# Changing a minibinder against a bacterial mobilisation domain

The target is a bacterial mobilisation domain-containing protein from Mangrovactinospora gilvigrisea.

Target sequence: MPTTEPRKTVRSVRFTADEYADIRRAAAERHLTPASFIASAALSAARPDVPAHRLDVRDRLDELHAVRVQLSRVGTNLNQIAKILNAGAQPAQADLDNVLAAVRHAVARTDEAAEDLHHDR

Starting binder: PSRRDLDEAADLLSRLARQFEEIADRLEAAIESGDRAEQGALFSELSRLAFRFVRETKPAVAKLS

This is the structural model for those sequences.
């Protein structure tokens, strides 16, 4: 069963140049990093009851978790700026610009995640 | 997860994204016009929307797990 916990264990594996080129190509076809592709393929082989096609859904879940973490942090920053303004003070212009850019970036990630869920690959 | 579960999650994400963009557009206009009261209100709205996103997507993430 897939986990939402961060992957903390690191191990080295060696590939020939040709082997890694094939891995990179296969990962790119699935919109995965090579590391994500390798981990997913190994887990699928180790857990034969987890179909390989669910690897794409797993990557979308990881992205959703990342967006949720980002929005939690952005939400705190937004609240801090609102408090400054509501107290009659003026936040630094860079802080206003930075938090708006962060919101727009998170929205773009959210739209991409929604599109990926609709186009179940 | 079912096709229905995927579609429901995608629709929720799309609705939340549009709400963010609407408020962000209004906030940019308020910043350009120098309307500090409106800026404070809109930053508060965006903050509440960001936490609502986190809360409301929790069941969708659980269904997709």
């Amino acid at each position: 069963m897939p986990t939402t916990e961060p992957r903390k264990t690191v191990r080295s594996v060696r590939f020939t140049a040709d082997e890694y080129a094939d891995i990179r190509r296969a990962a790119a076809e699935r919109h995965l990093t090579p590391a994500s592709f390798i981990a997913s393929a190994a887990l699928s082989a180790a857990r034969p009851d987890v179909p390989a096609h669910r690897l794409d859904v797993r990557d979308r879940l990881d992205e959703l978790h990342a967006v949720r973490v980002q929005l939690s942090r952005v939400g705190t920053n937004l609240n801090q700026i609102a408090k400054i303004l509501n107290a009659g003070a003026q936040p630094a212009q860079a802080d206003l610009d930075n938090v708006l850019a962060a919101v727009r970036h998170a929205v773009a990630r959210t739209d991409e995640a929604a599109e990926d869920l609709h186009h179940d690959r | 997860p079912s096709r229905r579960d995927l579609d429901e999650a995608a629709d929720l994400l799309s609705r939340l994204a549009r709400q963010f963009e609407e408020i962000a557009d209004r906030l940019e206009a308020a910043i350009e016009s120098g309307d500090r009261a409106e800026q404070g209100a809109l930053f508060s709205e965006l903050s509440r929307l960001a936490f609502r996103f986190v809360r409301e997507t929790k069941p969708a993430v659980a269904k997709l797990s």

All structures here are computed, and the effects on binding are predictions that no experiment has checked.

## 1. Leu27 to Pro, Phe43 to Leu

Binder Leu27, in helix 1, grazes target Leu100, while Phe43, in helix 2, sits among target Leu78, Ile81, Ala82, Leu85, Leu96 and Val99. By the model, this mutant is far less likely to bind than its parent, the starting design. Pro27 rests on Leu100, but Leu43 loses Leu85 and Val99. Proline probably strains the helix, and leucine may underfill the hydrophobic patch.

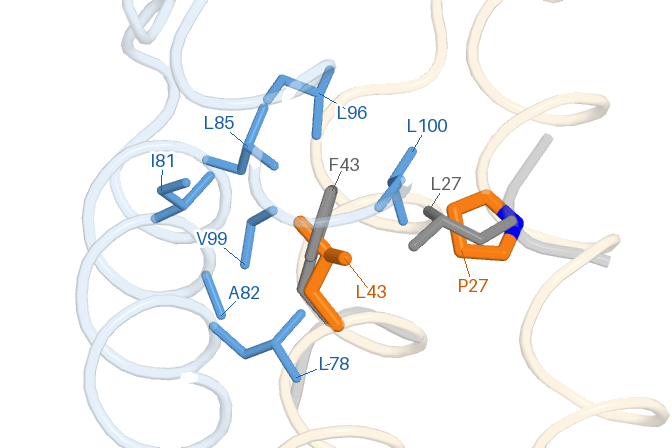
Phe43 to Leu and Leu27 to Pro (old side chains gray, new orange), with target residues including Leu78, Leu85 and Leu100 in blue. Only one of the repeated predictions is pictured each time, with dashes for its possible hydrogen bonds; the discussion ignores those that don't recur across predictions.

## 2. Glu28 to Leu, Gln39 to Ile

Binder Glu28 touches target Leu100 and forms a salt bridge with Arg104; binder Gln39 brushes target Leu85 and Leu96. Predicted binding becomes much less likely. The mutant cannot be placed reliably, so the cause is uncertain, though leucine cannot pair with the arginine's charge.

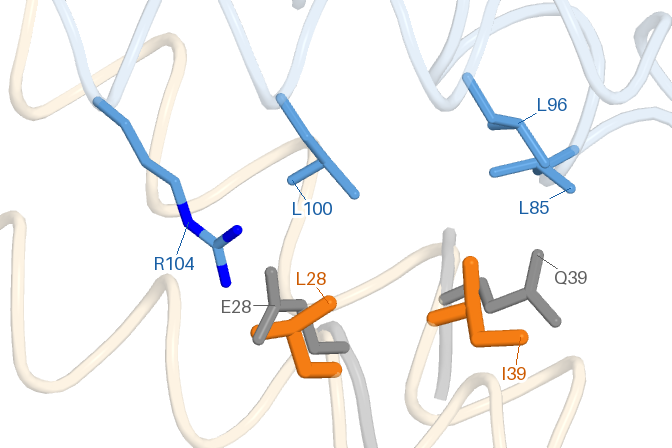
Glu28 to Leu and Gln39 to Ile, with target Leu85, Leu96, Leu100 and Arg104.

## 3. Phe20 to Tyr, Val61 to Thr

Binder Phe20 lies against target Leu71 and Val107, and binder Val61 against target Leu64. The model rates the mutant far less likely to bind. Tyr20 adds target Val103, while Thr61 shifts to target Leu61. Both changes bring a hydroxyl among hydrophobic side chains, where it may shed water without finding a partner.

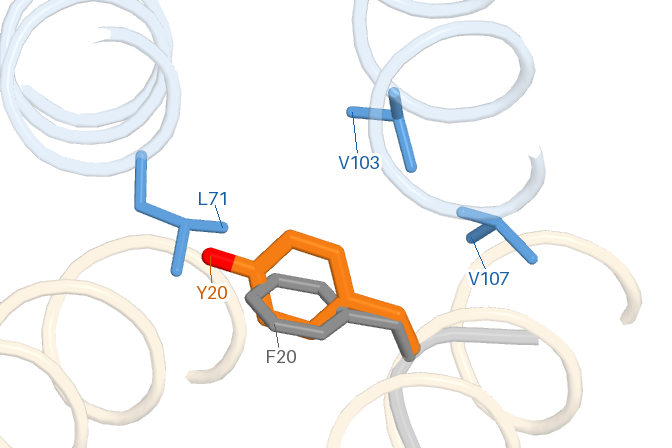
Phe20 to Tyr beside target Leu71, Val103 and Val107.

## 4. Phe20 to Leu, Glu21 to Leu

Binder Phe20 contacts target Leu71 and Val107; its neighbor Glu21 touches Val107 and lies near the like-charged target Asp111. This mutant is more likely to bind, by the model, and becomes the parent.

Leu20 keeps the ring's partners, while Leu21 only skims target Arg104 and Val107. Elsewhere, binder Ile31 reaches target Leu96, and binder Arg3 hydrogen-bonds to the backbone of target His118. Relief of charge repulsion or an easier fit at position 20 could explain the gain, but the changes are not tested separately.

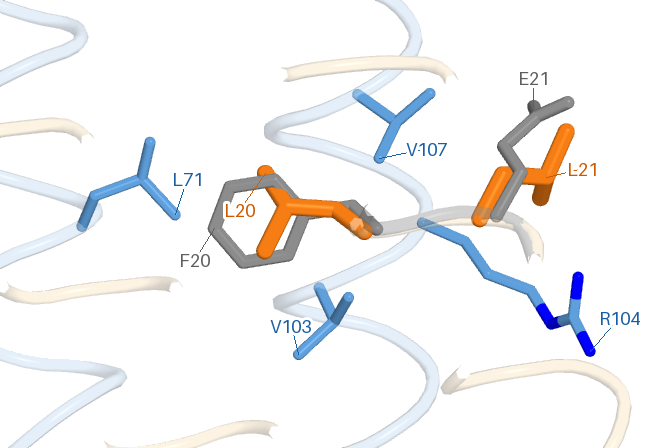
Phe20 to Leu and Glu21 to Leu, with target Leu71, Val103, Arg104 and Val107.

## 5. Leu20 to Met, Glu28 to Trp

In the new parent, Leu20 meets target Leu71 and Val107, and Glu28 pairs with target Arg104. Binding is much less likely in the model. Met20 keeps the same partners, and Trp28 leans on Arg104, but binder Asp25 also loses its salt bridge to that arginine. Leaving the charge unpaired is a plausible cost.

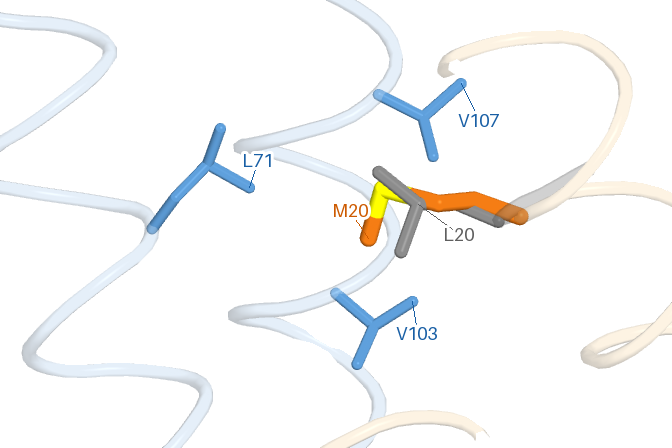
Leu20 to Met near target Leu71, Val103 and Val107.

## 6. Ala17 to Tyr, Arg36 to Leu

Binder Ala17 sits on target Thr110, and binder Arg36 hydrogen-bonds to target Gln90. The mutant comes out far less likely to bind in the prediction. Tyr17 contacts target Val107 and Asp111 instead, and Leu36 gives up Gln90. The bulky ring may displace helix 1, since binder Leu20 loses target Leu71 and binder Asp25 loses its salt bridge.

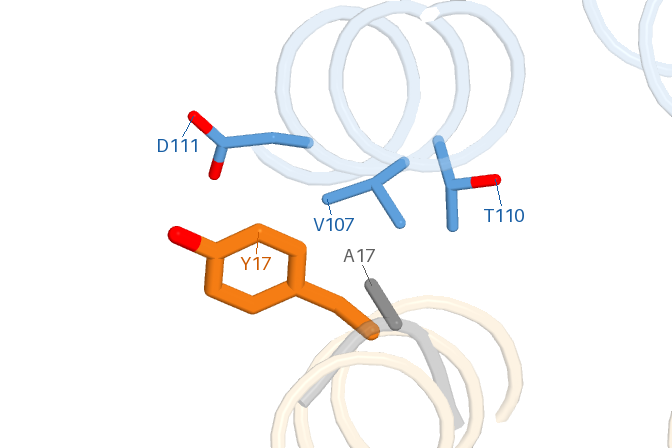
Ala17 to Tyr, with target Val107, Thr110 and Asp111.

## 7. Asp7 to Asn, Phe51 to Ser

Binder Asp7 grazes target His118, while binder Phe51 covers target Ser72 and Gly75. The modeled chance of binding falls sharply. Asn7 still brushes His118, but Ser51 has no lasting contact. Those small target residues probably leave a shallow surface that a ring can cover and serine cannot.

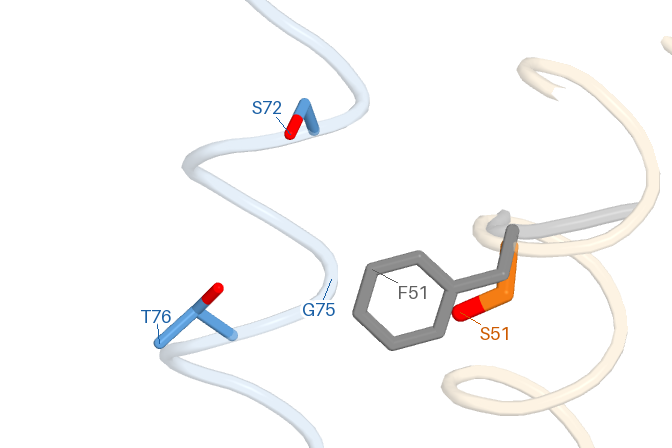
Phe51 to Ser opposite target Ser72, Gly75 and Thr76.

## 8. Arg36 to Gln, Thr57 to Trp

Binder Arg36 and Thr57 hydrogen-bond to target Gln90 and Arg68, respectively. According to the model, the mutant is much less likely to bind. Gln36 preserves its bond, whereas Trp57 trades its own for packing against target Leu64, Val67 and Arg68. Tryptophan is the likelier culprit, perhaps because it crowds a site suited to a small polar residue.

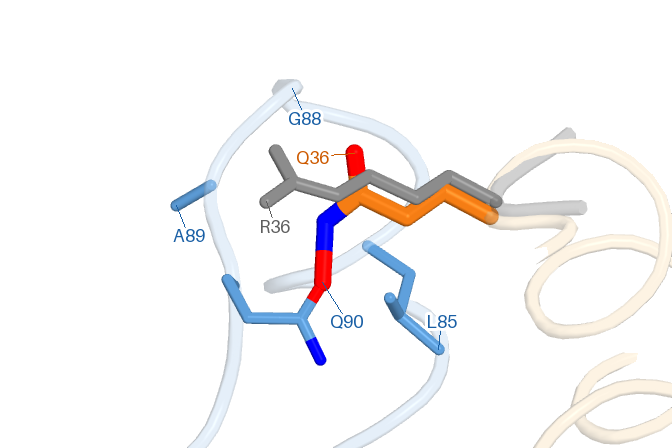
Arg36 to Gln near target Leu85, Gly88, Ala89 and Gln90.

## 9. Leu13 to Ile, Ala24 to Leu

Binder Leu13 nestles among target Leu64, Thr110, Ala113 and Ala114; binder Ala24 just reaches target Leu100, Val103 and Arg104. The pair makes predicted binding far less likely. Ile13 loses Ala113, and Leu24 presses on Val103 and Arg104. Binder Leu20 and Ile31 both lose contacts, suggesting that the new branching or bulk unseats helix 1.

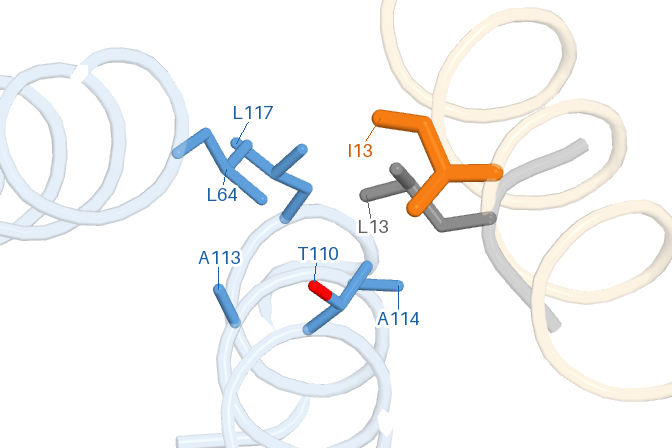
Leu13 to Ile among target Leu64, Thr110, Ala113 and Ala114.

## 10. Arg3 to Gln, Leu20 to Phe

Binder Arg3 hydrogen-bonds to the backbone of target Leu117 and His118 and pairs with Asp120; binder Leu20 touches target Leu71 and Val107. The model finds this mutant far less likely to bind. Gln3 merely rests on target Arg121, while Phe20 keeps leucine's partners. The packing gained by binder Ile31 in mutant 4 disappears, hinting that leucine seats the helix better, though Arg3's lost bonds may also matter.

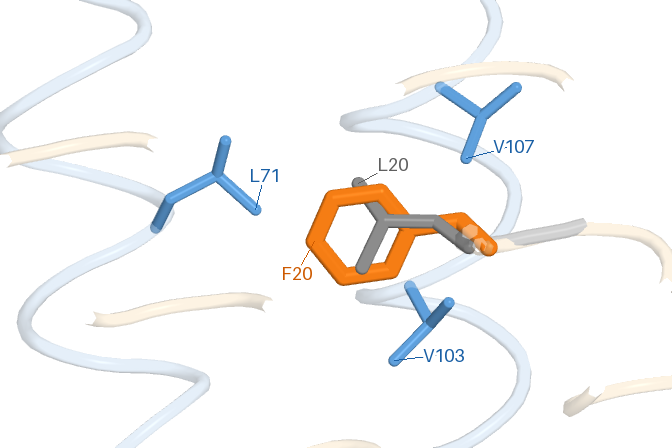
Leu20 to Phe beside target Leu71, Val103 and Val107.

## 11. Ala29 to Glu, Ser65 to Leu

Binder Ala29 has no consistent target contact, and the terminal Ser65 brushes target Leu61. By the model, binding is less likely. Glu29 stays clear of the target, and Leu65 settles on Leu61. Binder Asp11 loses its hydrogen bond to target His118, but the contacts at the changed positions do not explain the decline.

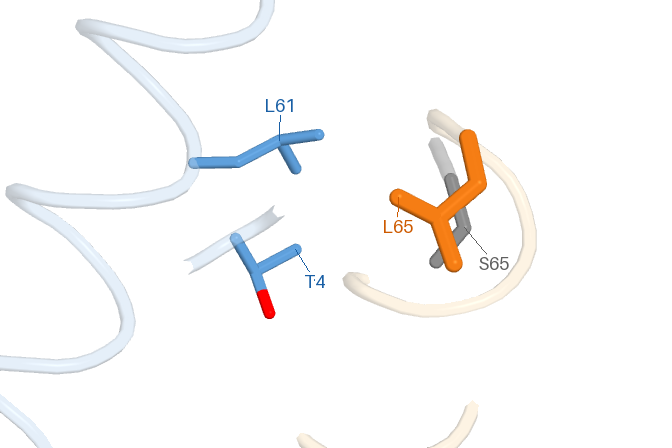
Ser65 to Leu, with target Thr4 and Leu61.

## 12. Leu46 to Val, Ser47 to Tyr

Binder Leu46 contacts target Leu78 and Val103. Binder Ser47 fits against target Leu78 and Asn79 and hydrogen-bonds to the backbone of Gly75. This mutant is predicted to be much less likely to bind, and no dependable complex emerges. Tyrosine may be too large for so close an approach, and valine may be too short.

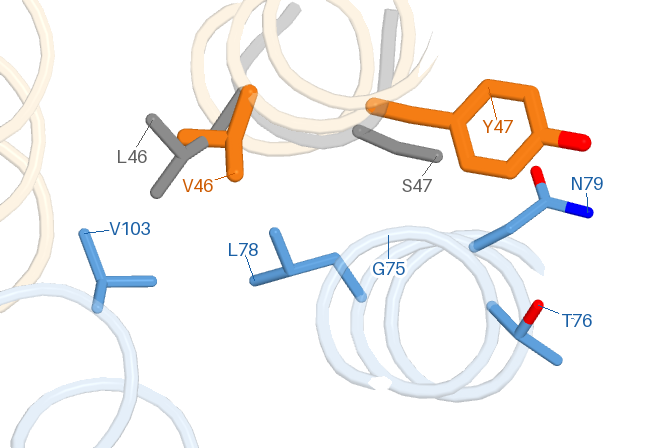
Ser47 to Tyr and Leu46 to Val, overlaid on the parent's pose, with target Gly75, Leu78, Asn79 and Val103.

## 13. Ser44 to Gly, Val61 to Leu

Binder Ser44 skims target Ala82 and Asn86, and binder Val61 touches target Leu64. The model judges this mutant more likely to bind, so both changes carry forward.

Gly44 only grazes Ala82, but binder Leu61 spans target Leu61, Leu64 and His65. Binder Leu6 also gains target Val57, and binder Leu64 gains target Leu61. The longer side chain probably fills out a hydrophobic cluster, though glycine may contribute by allowing a closer approach.

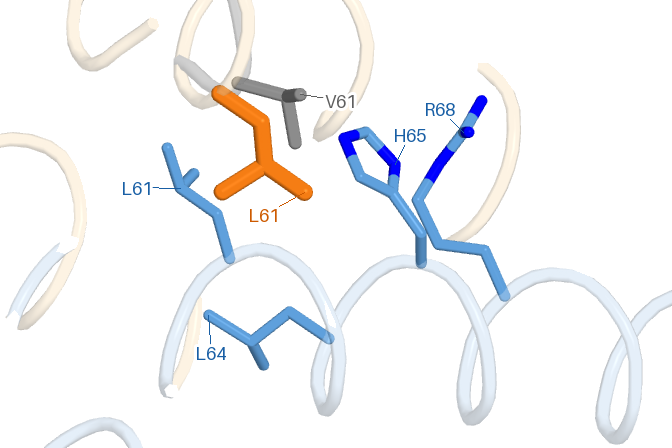
Binder Val61 to Leu, with target Leu61, Leu64, His65 and Arg68.

## 14. Ala24 to Glu, Ser47 to Asn

Binder Ala24 lightly touches target Leu100, Val103 and Arg104, while binder Ser47 bonds to the backbone of target Gly75. Against the new parent, modeled binding is far less likely. The mutant's placement is too uncertain to read contacts. Asparagine may not fit serine's space, or glutamate may bring charge too near hydrophobic residues.

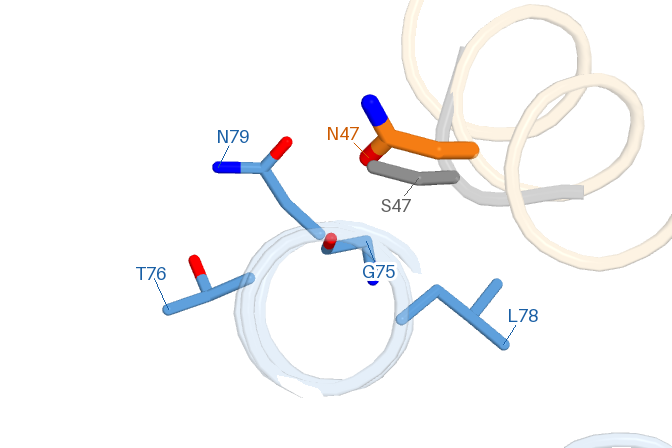
Ser47 to Asn, with target Gly75, Thr76, Leu78 and Asn79.

## 15. Asp7 to His, Leu64 to Phe

Binder Asp7 now hydrogen-bonds to target His118, and binder Leu64 bridges target Leu61 and Leu117. The computed likelihood of binding drops steeply. His7 bonds to the backbone of His118, while Phe64 keeps only target Leu61. Binder Leu61 also loses target Leu61, so the rigid ring may disturb the leucine cluster.

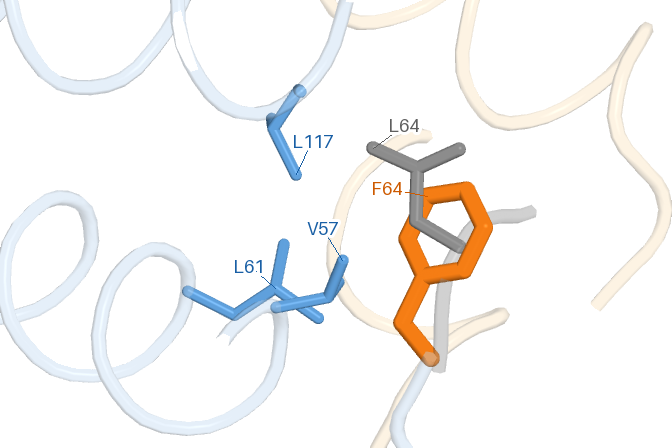
Binder Leu64 to Phe near target Val57, Leu61 and Leu117.

## 16. Phe51 to Thr, Phe53 to Asp

Binder Phe51 covers target Ser72 and Gly75, and binder Phe53 lies among target Val67, Arg68, Leu71 and Thr110. The mutant is far less likely to bind, by the model, which finds no convincing arrangement. Removing both rings probably costs substantial packing, and aspartate would put a charge beside hydrophobic side chains.

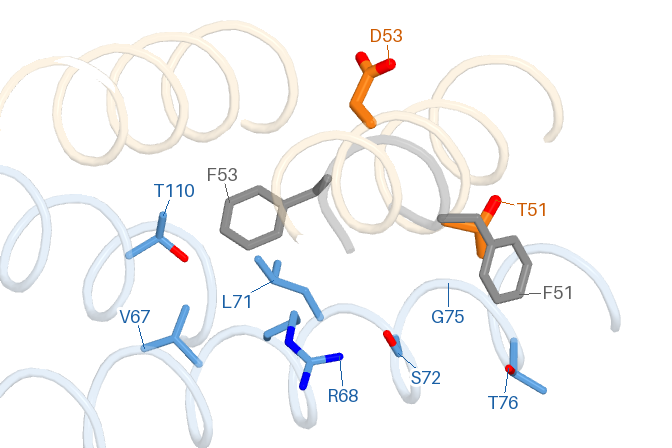
Phe51 to Thr and Phe53 to Asp, with target Val67, Arg68, Leu71, Ser72 and Gly75.

## 17. Leu13 to Phe, Asp25 to Ser

Binder Leu13 contacts target Leu64, Thr110 and Ala114; binder Asp25 forms a salt bridge with target Arg104. The mutant is about as likely to bind in the model, and the parent stays. Phe13 exchanges Ala114 for target Arg68, and Ser25 hydrogen-bonds to Arg104. Each may be an adequate substitute, although opposing effects could cancel.

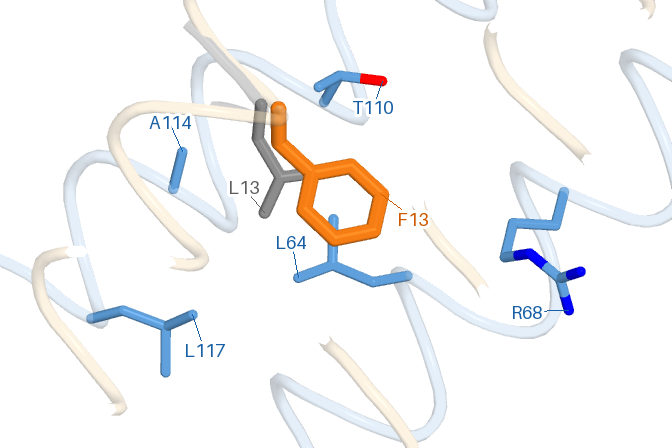
Leu13 to Phe among target Leu64, Arg68, Thr110 and Ala114.

## 18. Ser14 to Ala, Phe53 to Tyr

Binder Ser14 brushes target Asp111 and Ala114, while binder Phe53 meets target Val67, Arg68, Leu71 and Thr110. The predicted chance of binding is essentially unchanged, so the parent is kept. Ala14 remains peripheral. Tyr53 retains the ring's contacts and hydrogen-bonds to Thr110, which may offset the cost of burying its hydroxyl.

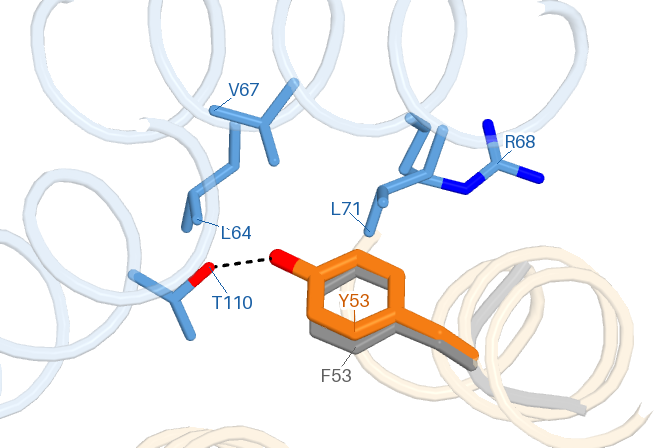
Phe53 to Tyr beside target Val67, Arg68, Leu71 and Thr110.

## 19. Leu13 to Asn, Phe43 to Gln

Binder Leu13 rests on target Leu64, Thr110 and Ala114, and binder Phe43 on target Leu78, Ile81, Ala82, Leu85 and Leu96. The model makes binding much less likely and gives no trustworthy placement. Polar amides are probably poor replacements at these largely hydrophobic sites.

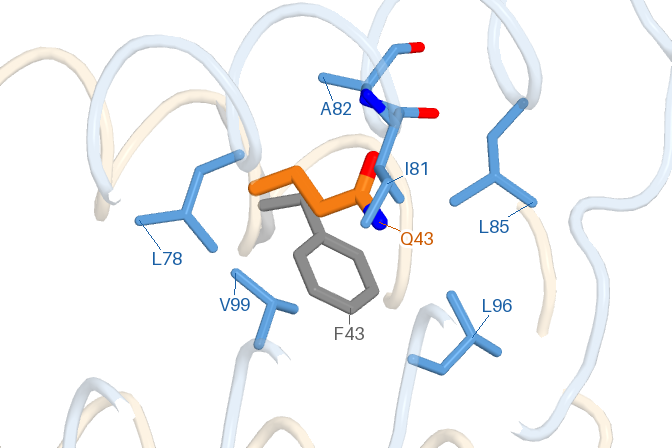
Phe43 to Gln, overlaid on the parent's pose, with target Leu78, Ile81, Leu85 and Leu96.

## What this target wants from a binder

The best design is mutant 13, which carries Phe20 to Leu, Glu21 to Leu, Ser44 to Gly and Val61 to Leu. By the model, it is far more likely to bind than the starting design, and its interface is predicted with confidence.

Final binder: PSRRDLDEAADLLSRLARQLLEIADRLEAAIESGDRAEQGALFGELSRLAFRFVRETKPALAKLS

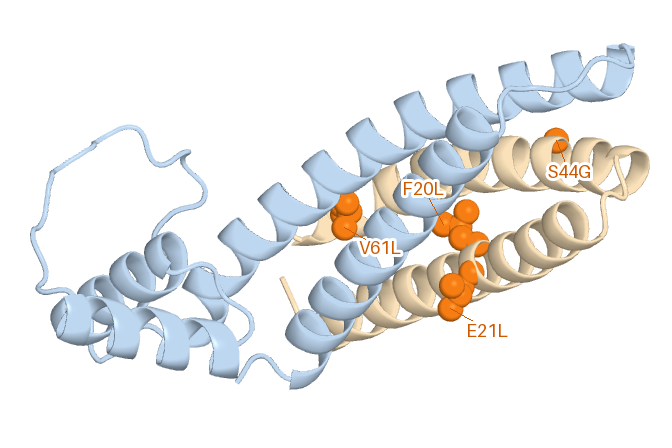
The final complex, with the target pale blue, the binder pale orange and the changed side chains as orange spheres.

Every mutant pairs two changes, so preferences at single positions are inferences. The predictions favor hydrophobic packing along both binder helices. That means Phe43 on the patch around target Leu78, Phe51 over target Gly75, and Phe or Tyr at 53 near target Leu71. They also favor leucine at binder positions 20, 46, 61 and 64, Leu or Phe at 13, and an uncharged residue at 21, near target Asp111.

For polar contacts, they favor small hydrogen-bonding side chains, with binder Ser47 at the backbone of target Gly75 and binder Thr57 at target Arg68. Target Arg104 is best kept paired with binder Glu28 and either Asp or Ser at 25, and target His118 with binder Asp7 and Asp11.

The predictions argue against proline within helix 1, extra bulk at binder positions 17, 24, 47 and 57, and polar, nonaromatic replacements at 13, 43, 51, 53 and 61.